Scientist: The target is the addiction module toxin RelE from the Microgenomates group, with this sequence: MLKIKRKGTFNTQYRNLTQESPESIGVIDSQVRLFAKNPKDTRVKNHLLKRKLKGKWAFSITDDIRIVYEWQAKNTVRFLRIGPHTTAYKDKGLQSKT

The starting minibinder is: MMTLQMVEDAYELYIQFKDQYEEERRNAGGDPEELREVAELRETMLFFGRYFAKALAEFREQEAAQ

Folding the sequences together gives this model.
Amino acid sequence: MLKIKRKGTFNTQYRNLTQESPESIGVIDSQVRLFAKNPKDTRVKNHLLKRKLKGKWAFSITDDIRIVYEWQAKNTVRFLRIGPHTTAYKDKGLQSKT
Amino acid sequence: MMTLQMVEDAYELYIQFKDQYEEERRNAGGDPEELREVAELRETMLFFGRYFAKALAEFREQEAAQ
């Protein structure tokens, strides 16, 4: 099972999302457990990001909600962002140099 | 509508953030960015702790109403 670390930006976004939709805690936790057990589980739709976010990864919580993360070690990931597709990928703090 | 599974999930989430907070606090130096990140993590831990307490209270209230 993967070790998961969380960046402060992710934590802030998680709190905000929970405040907006408290029922989302269970959905997020369920998908994170699937991901941590097997990142290749097809239900999480894990994939490598390209272009501006080259070197980062993402997986799905819902049809709209994504977690953006990076590998820190063989069995360790760090969650960077969580949110709707339109906001999860846009933050310039995640962008590679252009 | 609060279920026992939802309460358990809330507790486990609080524990995950608490464990991460303790680790990051232990490892943080004097760098302002690191300290800011530890502070954000503490706020997140406290938020989910309060959420767990609320979820538990709501679940018990629903059980009493049956």
């Amino acid at each position: 099972m993967l070790k998961i670390k969380r960046k402060g930006t992710f934590n802030t976004q998680y709190r905000n999302l929970t405040q907006e939709s408290p029922e989302s805690i269970g959905v997020i936790d369920s998908q994170v457990r699937l991901f941590a057990k097997n990142p290749k589980d097809t239900r999480v739709k894990n994939h490598l990001l390209k272009r501006k976010l080259k070197g980062k990864w993402a997986f799905s919580i819902t049809d709209d909600i994504r977690i953006v993360y990076e590998w820190q070690a063989k069995n360790t990931v760090r969650f960077l962002r969580i949110g709707p597709h339109t906001t999860a990928y846009k933050d310039k703090g995640l962008q590679s140099k252009t | 509508m609060m279920t026992l599974q939802m309460v358990e999930d809330a507790y486990e989430l609080y524990i995950q953030f608490k464990d991460q907070y303790e680790e990051e606090r232990r490892n943080a130096g004097g760098d302002p960015e690191e300290l800011r990140e530890v502070a954000e993590l503490r706020e997140t831990m406290l938020f989910f702790g309060r959420y767990f307490a609320k979820a538990l209270a709501e679940f018990r209230e629903q059980e009493a109403a049956q």

How does it sit on the target?

Colleague: All structures and outcomes here are computed, and none is measured. Two binder helices form the interface. On the first, L13 and F17 rest against target Y14, Q16 and Q20 hydrogen-bond to target R6, and E12 pairs with target R33. Binder D9 and E12 lie near the like charge of target D29. On the second, E37, E40 and T44 make polar contacts between target G8 and R15, while F47, F48 and Y51 cover the target from Y14 to I25. This design is our first reference, and each improvement takes over that role.

Scientist: With E40->H, in the second helix, is binding tightened or loosened?

Colleague: Loosened, by the look of the prediction. The glutamate touches target G8, hydrogen-bonds to T12 and forms a salt bridge with R15. With histidine the binder has no reliable placement, so perhaps the ring fits this polar site poorly.

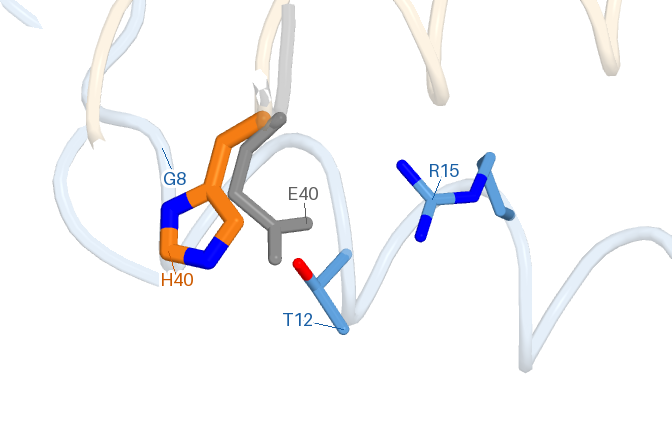
E40->H laid onto the reference pose, with the old side chain gray, the new one orange, and target G8, T12 and R15 blue. The close-ups each come from a single predicted structure, whose polar contacts are dashed; the description keeps to bonds found in a majority of the models.

Scientist: Is T44->Y, one turn along, predicted to improve on the reference?

Colleague: No, it is a step backward. Threonine nestles against target N11 and R15 and hydrogen-bonds to the arginine. The tyrosine design has an uncertain pose, possibly because there is too little room for a ring.

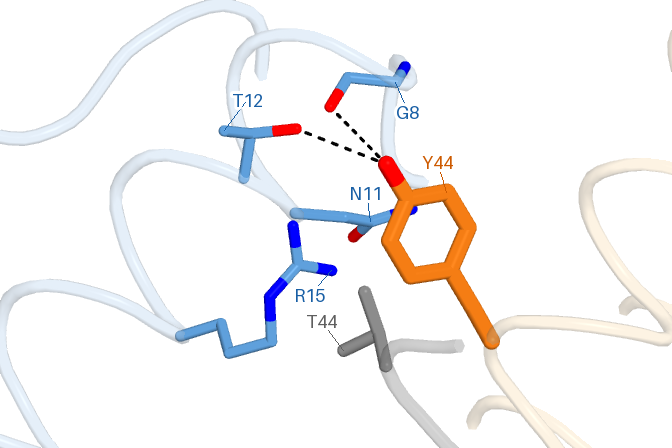
T44->Y beside target G8, N11, T12 and R15.

Scientist: Does F17->Y, in the first helix, improve affinity?

Colleague: Yes, predicted affinity improves, and the mutation is kept. The ring still lies against target R6 and Y14, and now also reaches N11 with a hydrogen bond. The hydroxyl seems to add a polar contact without costing any packing.

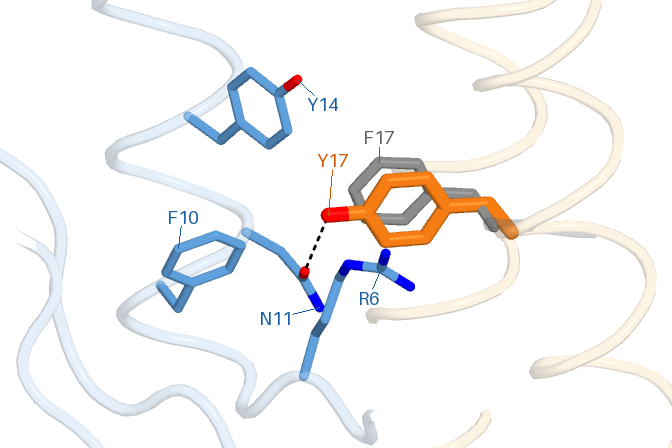
F17->Y beside target R6, F10, N11 and Y14.

Scientist: Would D9->Q, in the first helix, together with T44->Y strengthen the grip?

Colleague: No, the modelled grip is far weaker, and the pose is unreliable. Glutamine removes a negative charge near target D29, while tyrosine again replaces the threonine that bonds to target R15. Tyrosine is the likelier cause, given its result alone, but the glutamine's effect cannot be separated.

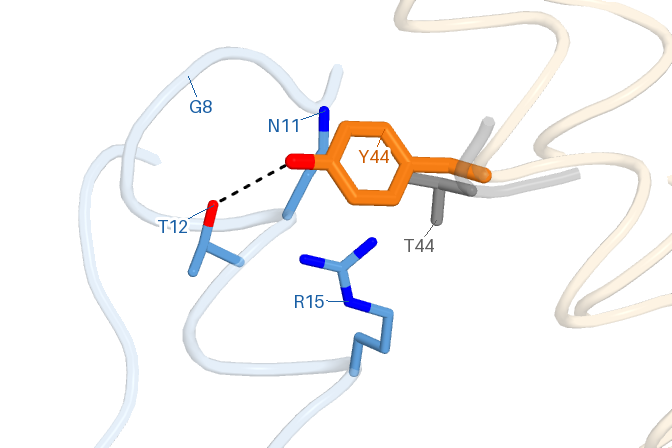
T44->Y with target G8, N11, T12 and R15.

Scientist: Is E40->N harmful or helpful?

Colleague: Helpful, the prediction suggests, so N40 joins the reference. It gives up the salt bridge to target R15, keeps the hydrogen bond to T12, and adds others to N11 and the G8 backbone. Binder E43 now pairs with that arginine. A shorter polar side chain appears to suit these nearby partners.

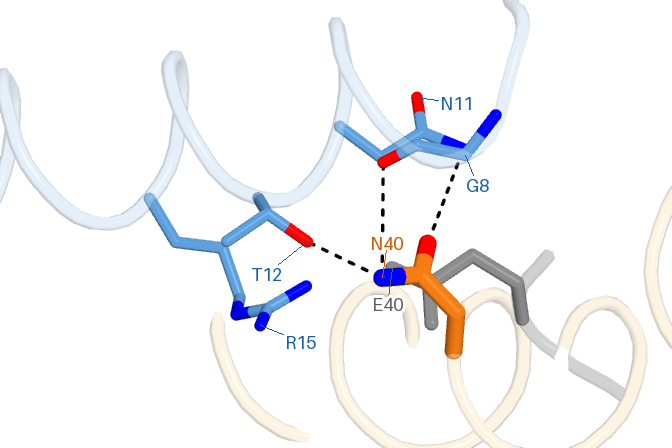
E40->N beside target G8, N11, T12 and R15.

Scientist: Do E37->T and N40->D, both in the second helix, make the binder stickier?

Colleague: No, less sticky as modelled, and neither is kept. Aspartate retains the asparagine's hydrogen bonds and adds a salt bridge to target R15. Threonine, however, loses the glutamate's bond to the target G8 backbone and only grazes K7. That loss may matter, though this pair alone cannot show it.

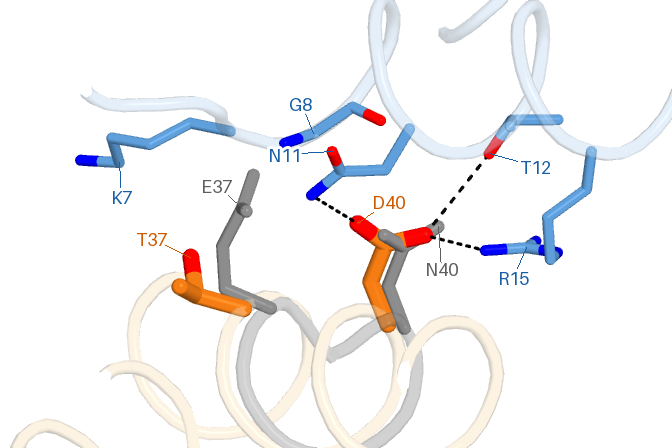
E37->T and N40->D with target K7, G8, N11, T12 and R15.

Scientist: With F47->E, further along that helix, is binding tightened or loosened?

Colleague: Greatly loosened, in the prediction. Phenylalanine spreads across target R15, T18 and Q19, whereas the glutamate design cannot be placed with confidence. An acid near arginine sounds attractive, but it probably cannot replace the ring's broad nonpolar face.

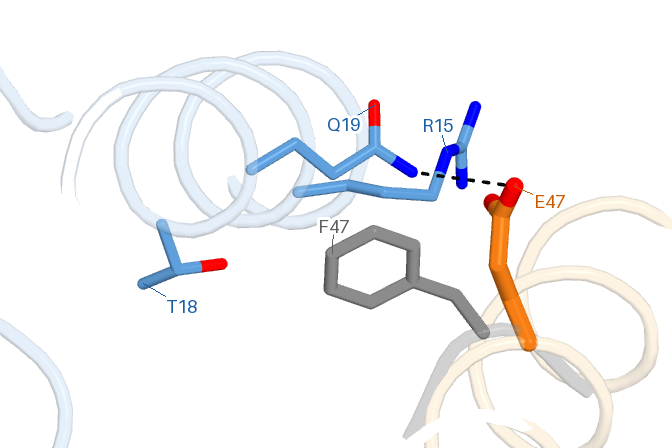
F47->E beside target R15, T18 and Q19.

Scientist: Is the design with L13->V and D43 in place of glutamate, E43->D, predicted to improve on the reference?

Colleague: Yes, it is a large improvement, and both carry forward. In the first helix, valine keeps the contact with target Y14. In the second, aspartate loses the salt bridge and only brushes target R15. Binder D9 also gains contact with target G26, and binder Q16 bonds to target D29. The smaller valine may let the first helix settle closer, but the result belongs to the pair.

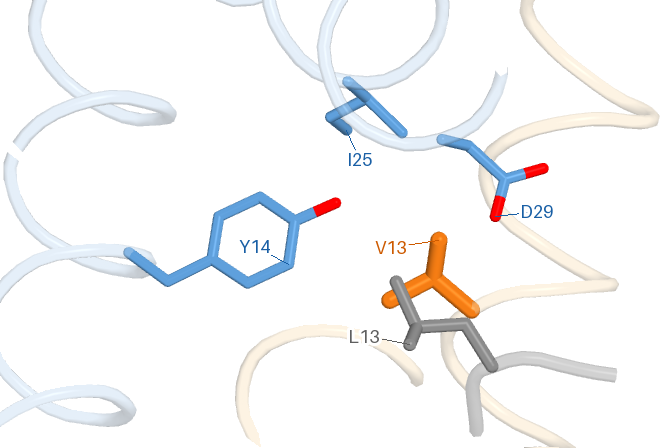
L13->V beside target Y14, I25 and D29.

Scientist: Does E12->D, in the first helix, improve affinity?

Colleague: Yes, computed affinity improves, and D12 stays. Both acids form a salt bridge with target R33. The aspartate also sits near the like charge of target D29, so the contacts do not explain the gain.

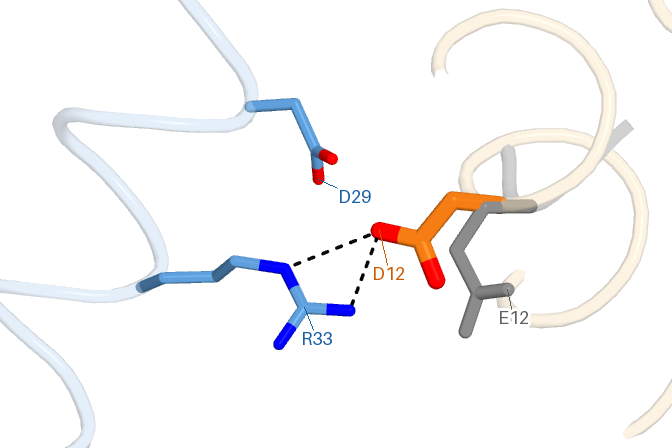
E12->D beside target D29 and R33.

Scientist: Would A28->I, in the binder's loop, strengthen the grip?

Colleague: No, predicted binding stays roughly where it is. Neither side chain makes a steady contact with the target, and the reference keeps alanine.

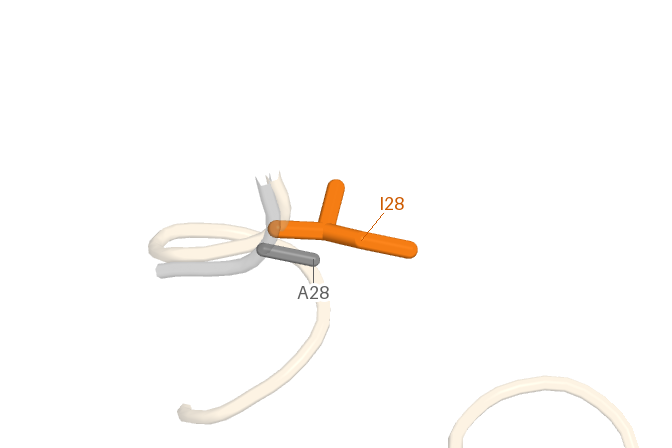
A28->I, with no target residue close enough to draw.

Scientist: Is the reversal Y17->F harmful or helpful?

Colleague: Neither, as predicted, and tyrosine remains. Phenylalanine loses the hydrogen bond to target N11 but still touches R6, N11 and Y14. Despite the earlier gain, the hydroxyl seems dispensable in this background, where the ring may do most of the work.

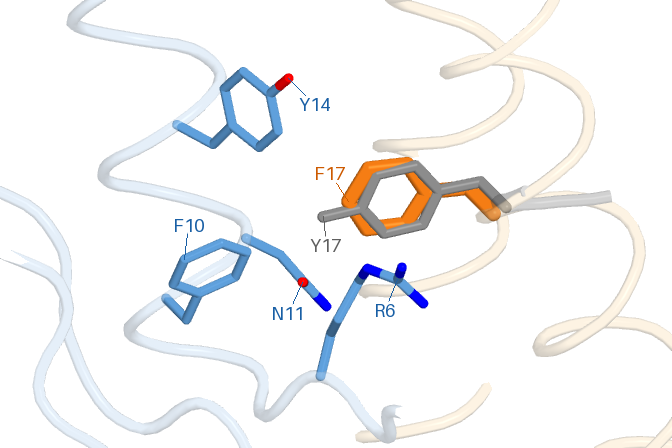
Y17->F beside target R6, F10, N11 and Y14.

Scientist: Does another reversal, D43->E, make the binder stickier?

Colleague: No, about equally sticky as modelled, so D43 stays. Glutamate restores packing and a salt bridge with target R15, where aspartate has no lasting contact. Since that makes little difference, L13->V is the likelier source of the earlier pair's large gain.

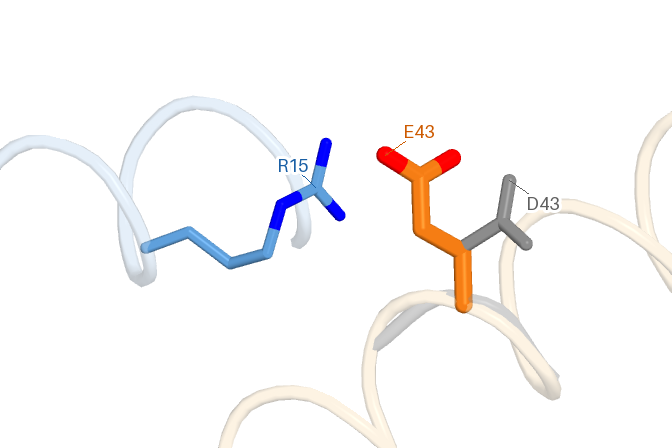
D43->E beside target R15.

Scientist: With D9->T and T44->L together, is binding tightened or loosened?

Colleague: Sharply loosened in the prediction, with no dependable pose. In the reference, D9 touches target G26 near D29, and T44 fits against target N11 and R15. Leucine is bulkier and cannot make threonine's side-chain hydrogen bond. That echoes the tyrosine result, although the mutation at position 9 could contribute too.

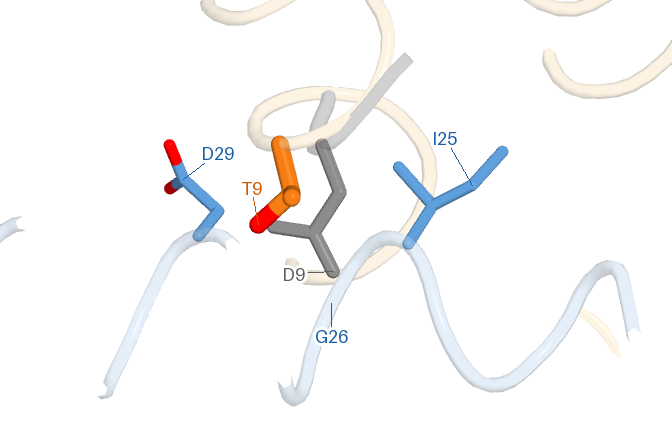
D9->T beside target I25, G26 and D29.

Scientist: Is A10->R, in the first helix, predicted to improve on the reference?

Colleague: Yes, an improvement, and it is kept. Alanine scarcely reaches target I25, while arginine lies against it, plausibly using the nonpolar stem of its long side chain. Binder Q16 also gains packing with target R6, and binder Y51 with target T18.

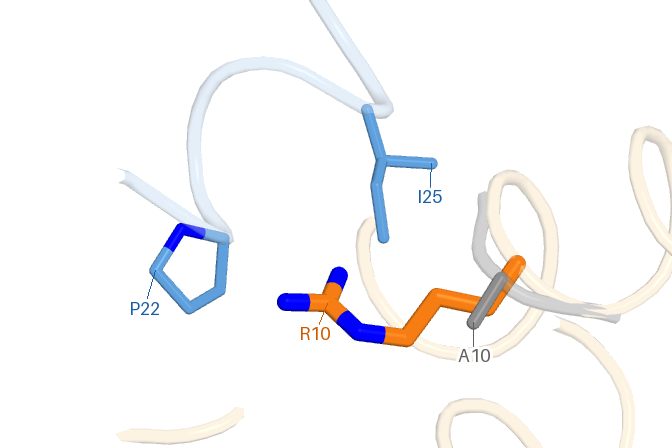
A10->R beside target P22 and I25.

Scientist: Does N40->D on its own improve affinity?

Colleague: No, predicted affinity is steady, and asparagine stays. Both hydrogen-bond to target N11, and aspartate trades contact with G8 for a salt bridge to R15. This points to E37->T as the trouble in the earlier pair, though the background has since changed.

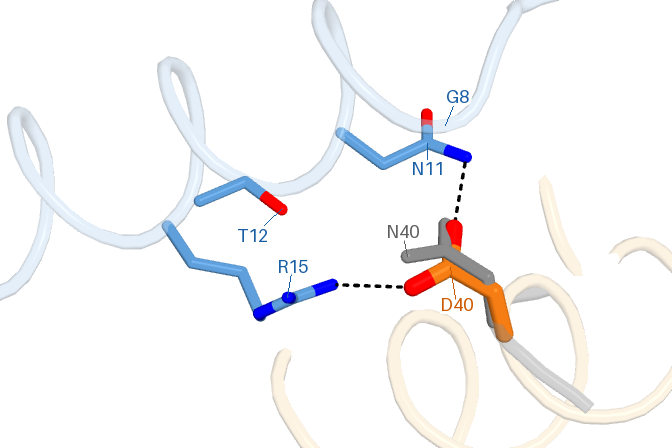
N40->D beside target G8, N11, T12 and R15.

Scientist: Would Y51->H, in the second helix, strengthen the grip?

Colleague: No, modelled binding is about the same, so tyrosine is retained. Histidine loses contact with target P22 but holds on to T18 and I25. A smaller ring appears sufficient here.

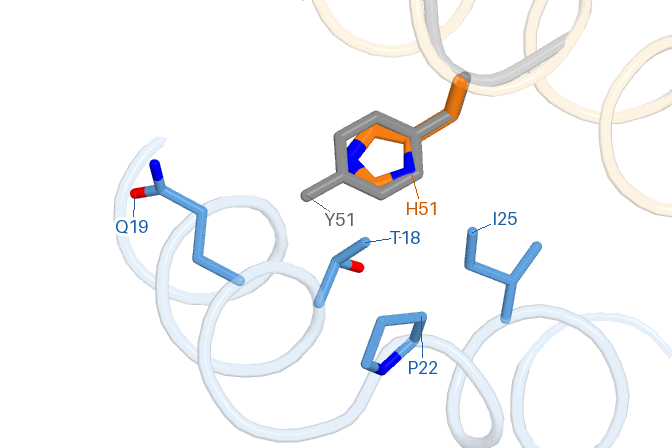
Y51->H beside target T18, Q19, P22 and I25.

Scientist: Is R10->I harmful or helpful?

Colleague: Harmful, according to the prediction. Isoleucine still touches target I25, but contacts shift elsewhere. Binder M2, M6 and D9 pick up target P22, E23 and I25 respectively, while binder V13 and Q16 lose their packing against target D29 and R6. The first helix may be seated less favorably.

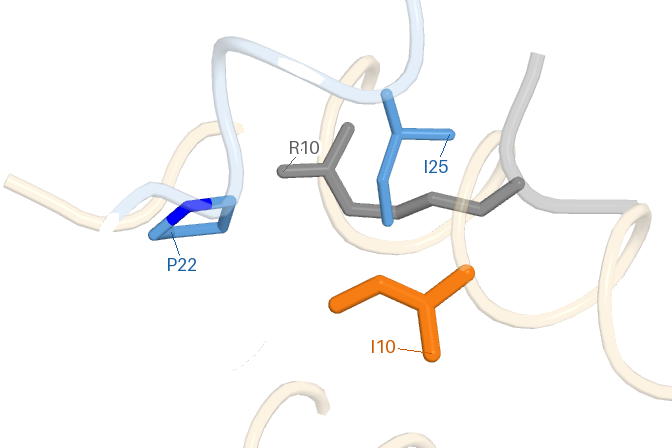
R10->I beside target P22 and I25.

Scientist: Which design comes out best overall?

Colleague: The one combining A10->R, E12->D, L13->V, F17->Y, E40->N and E43->D. It has a confidently modelled interface and is predicted to bind far better than the start. Its sequence is: MMTLQMVEDRYDVYIQYKDQYEEERRNAGGDPEELREVANLRDTMLFFGRYFAKALAEFREQEAAQ

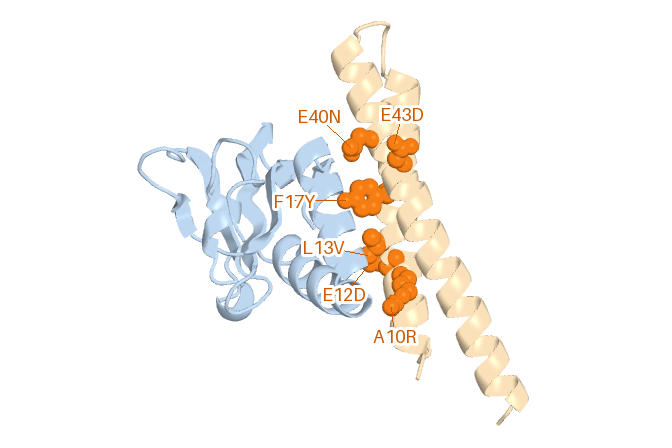
The final complex, with the target pale blue, the binder pale orange, and side chains that differ from the start as orange spheres.

Scientist: What does this target want from a binder?

Colleague: The predictions favor aromatic packing bordered by compact polar side chains. On the first helix, they favor a ring at 17 against target R6 and Y14, probably valine over leucine at 13, aspartate at 12 facing target R33, and arginine over alanine or isoleucine at 10. Binder Q16 and Q20 supply hydrogen bonds, though neither is varied.

On the second helix, they favor asparagine or aspartate at 40 near target N11, threonine at 44, phenylalanine at 47, and probably glutamate at 37 to reach the target G8 backbone. Binder F48, also unvaried, and tyrosine or histidine at 51 cover target T18 and I25.

They argue against histidine at 40, bulk at 44 and glutamate at 47. Adding a salt bridge to target R15 brings no clear predicted gain, so an extra contact alone is a poor reason to keep a mutation.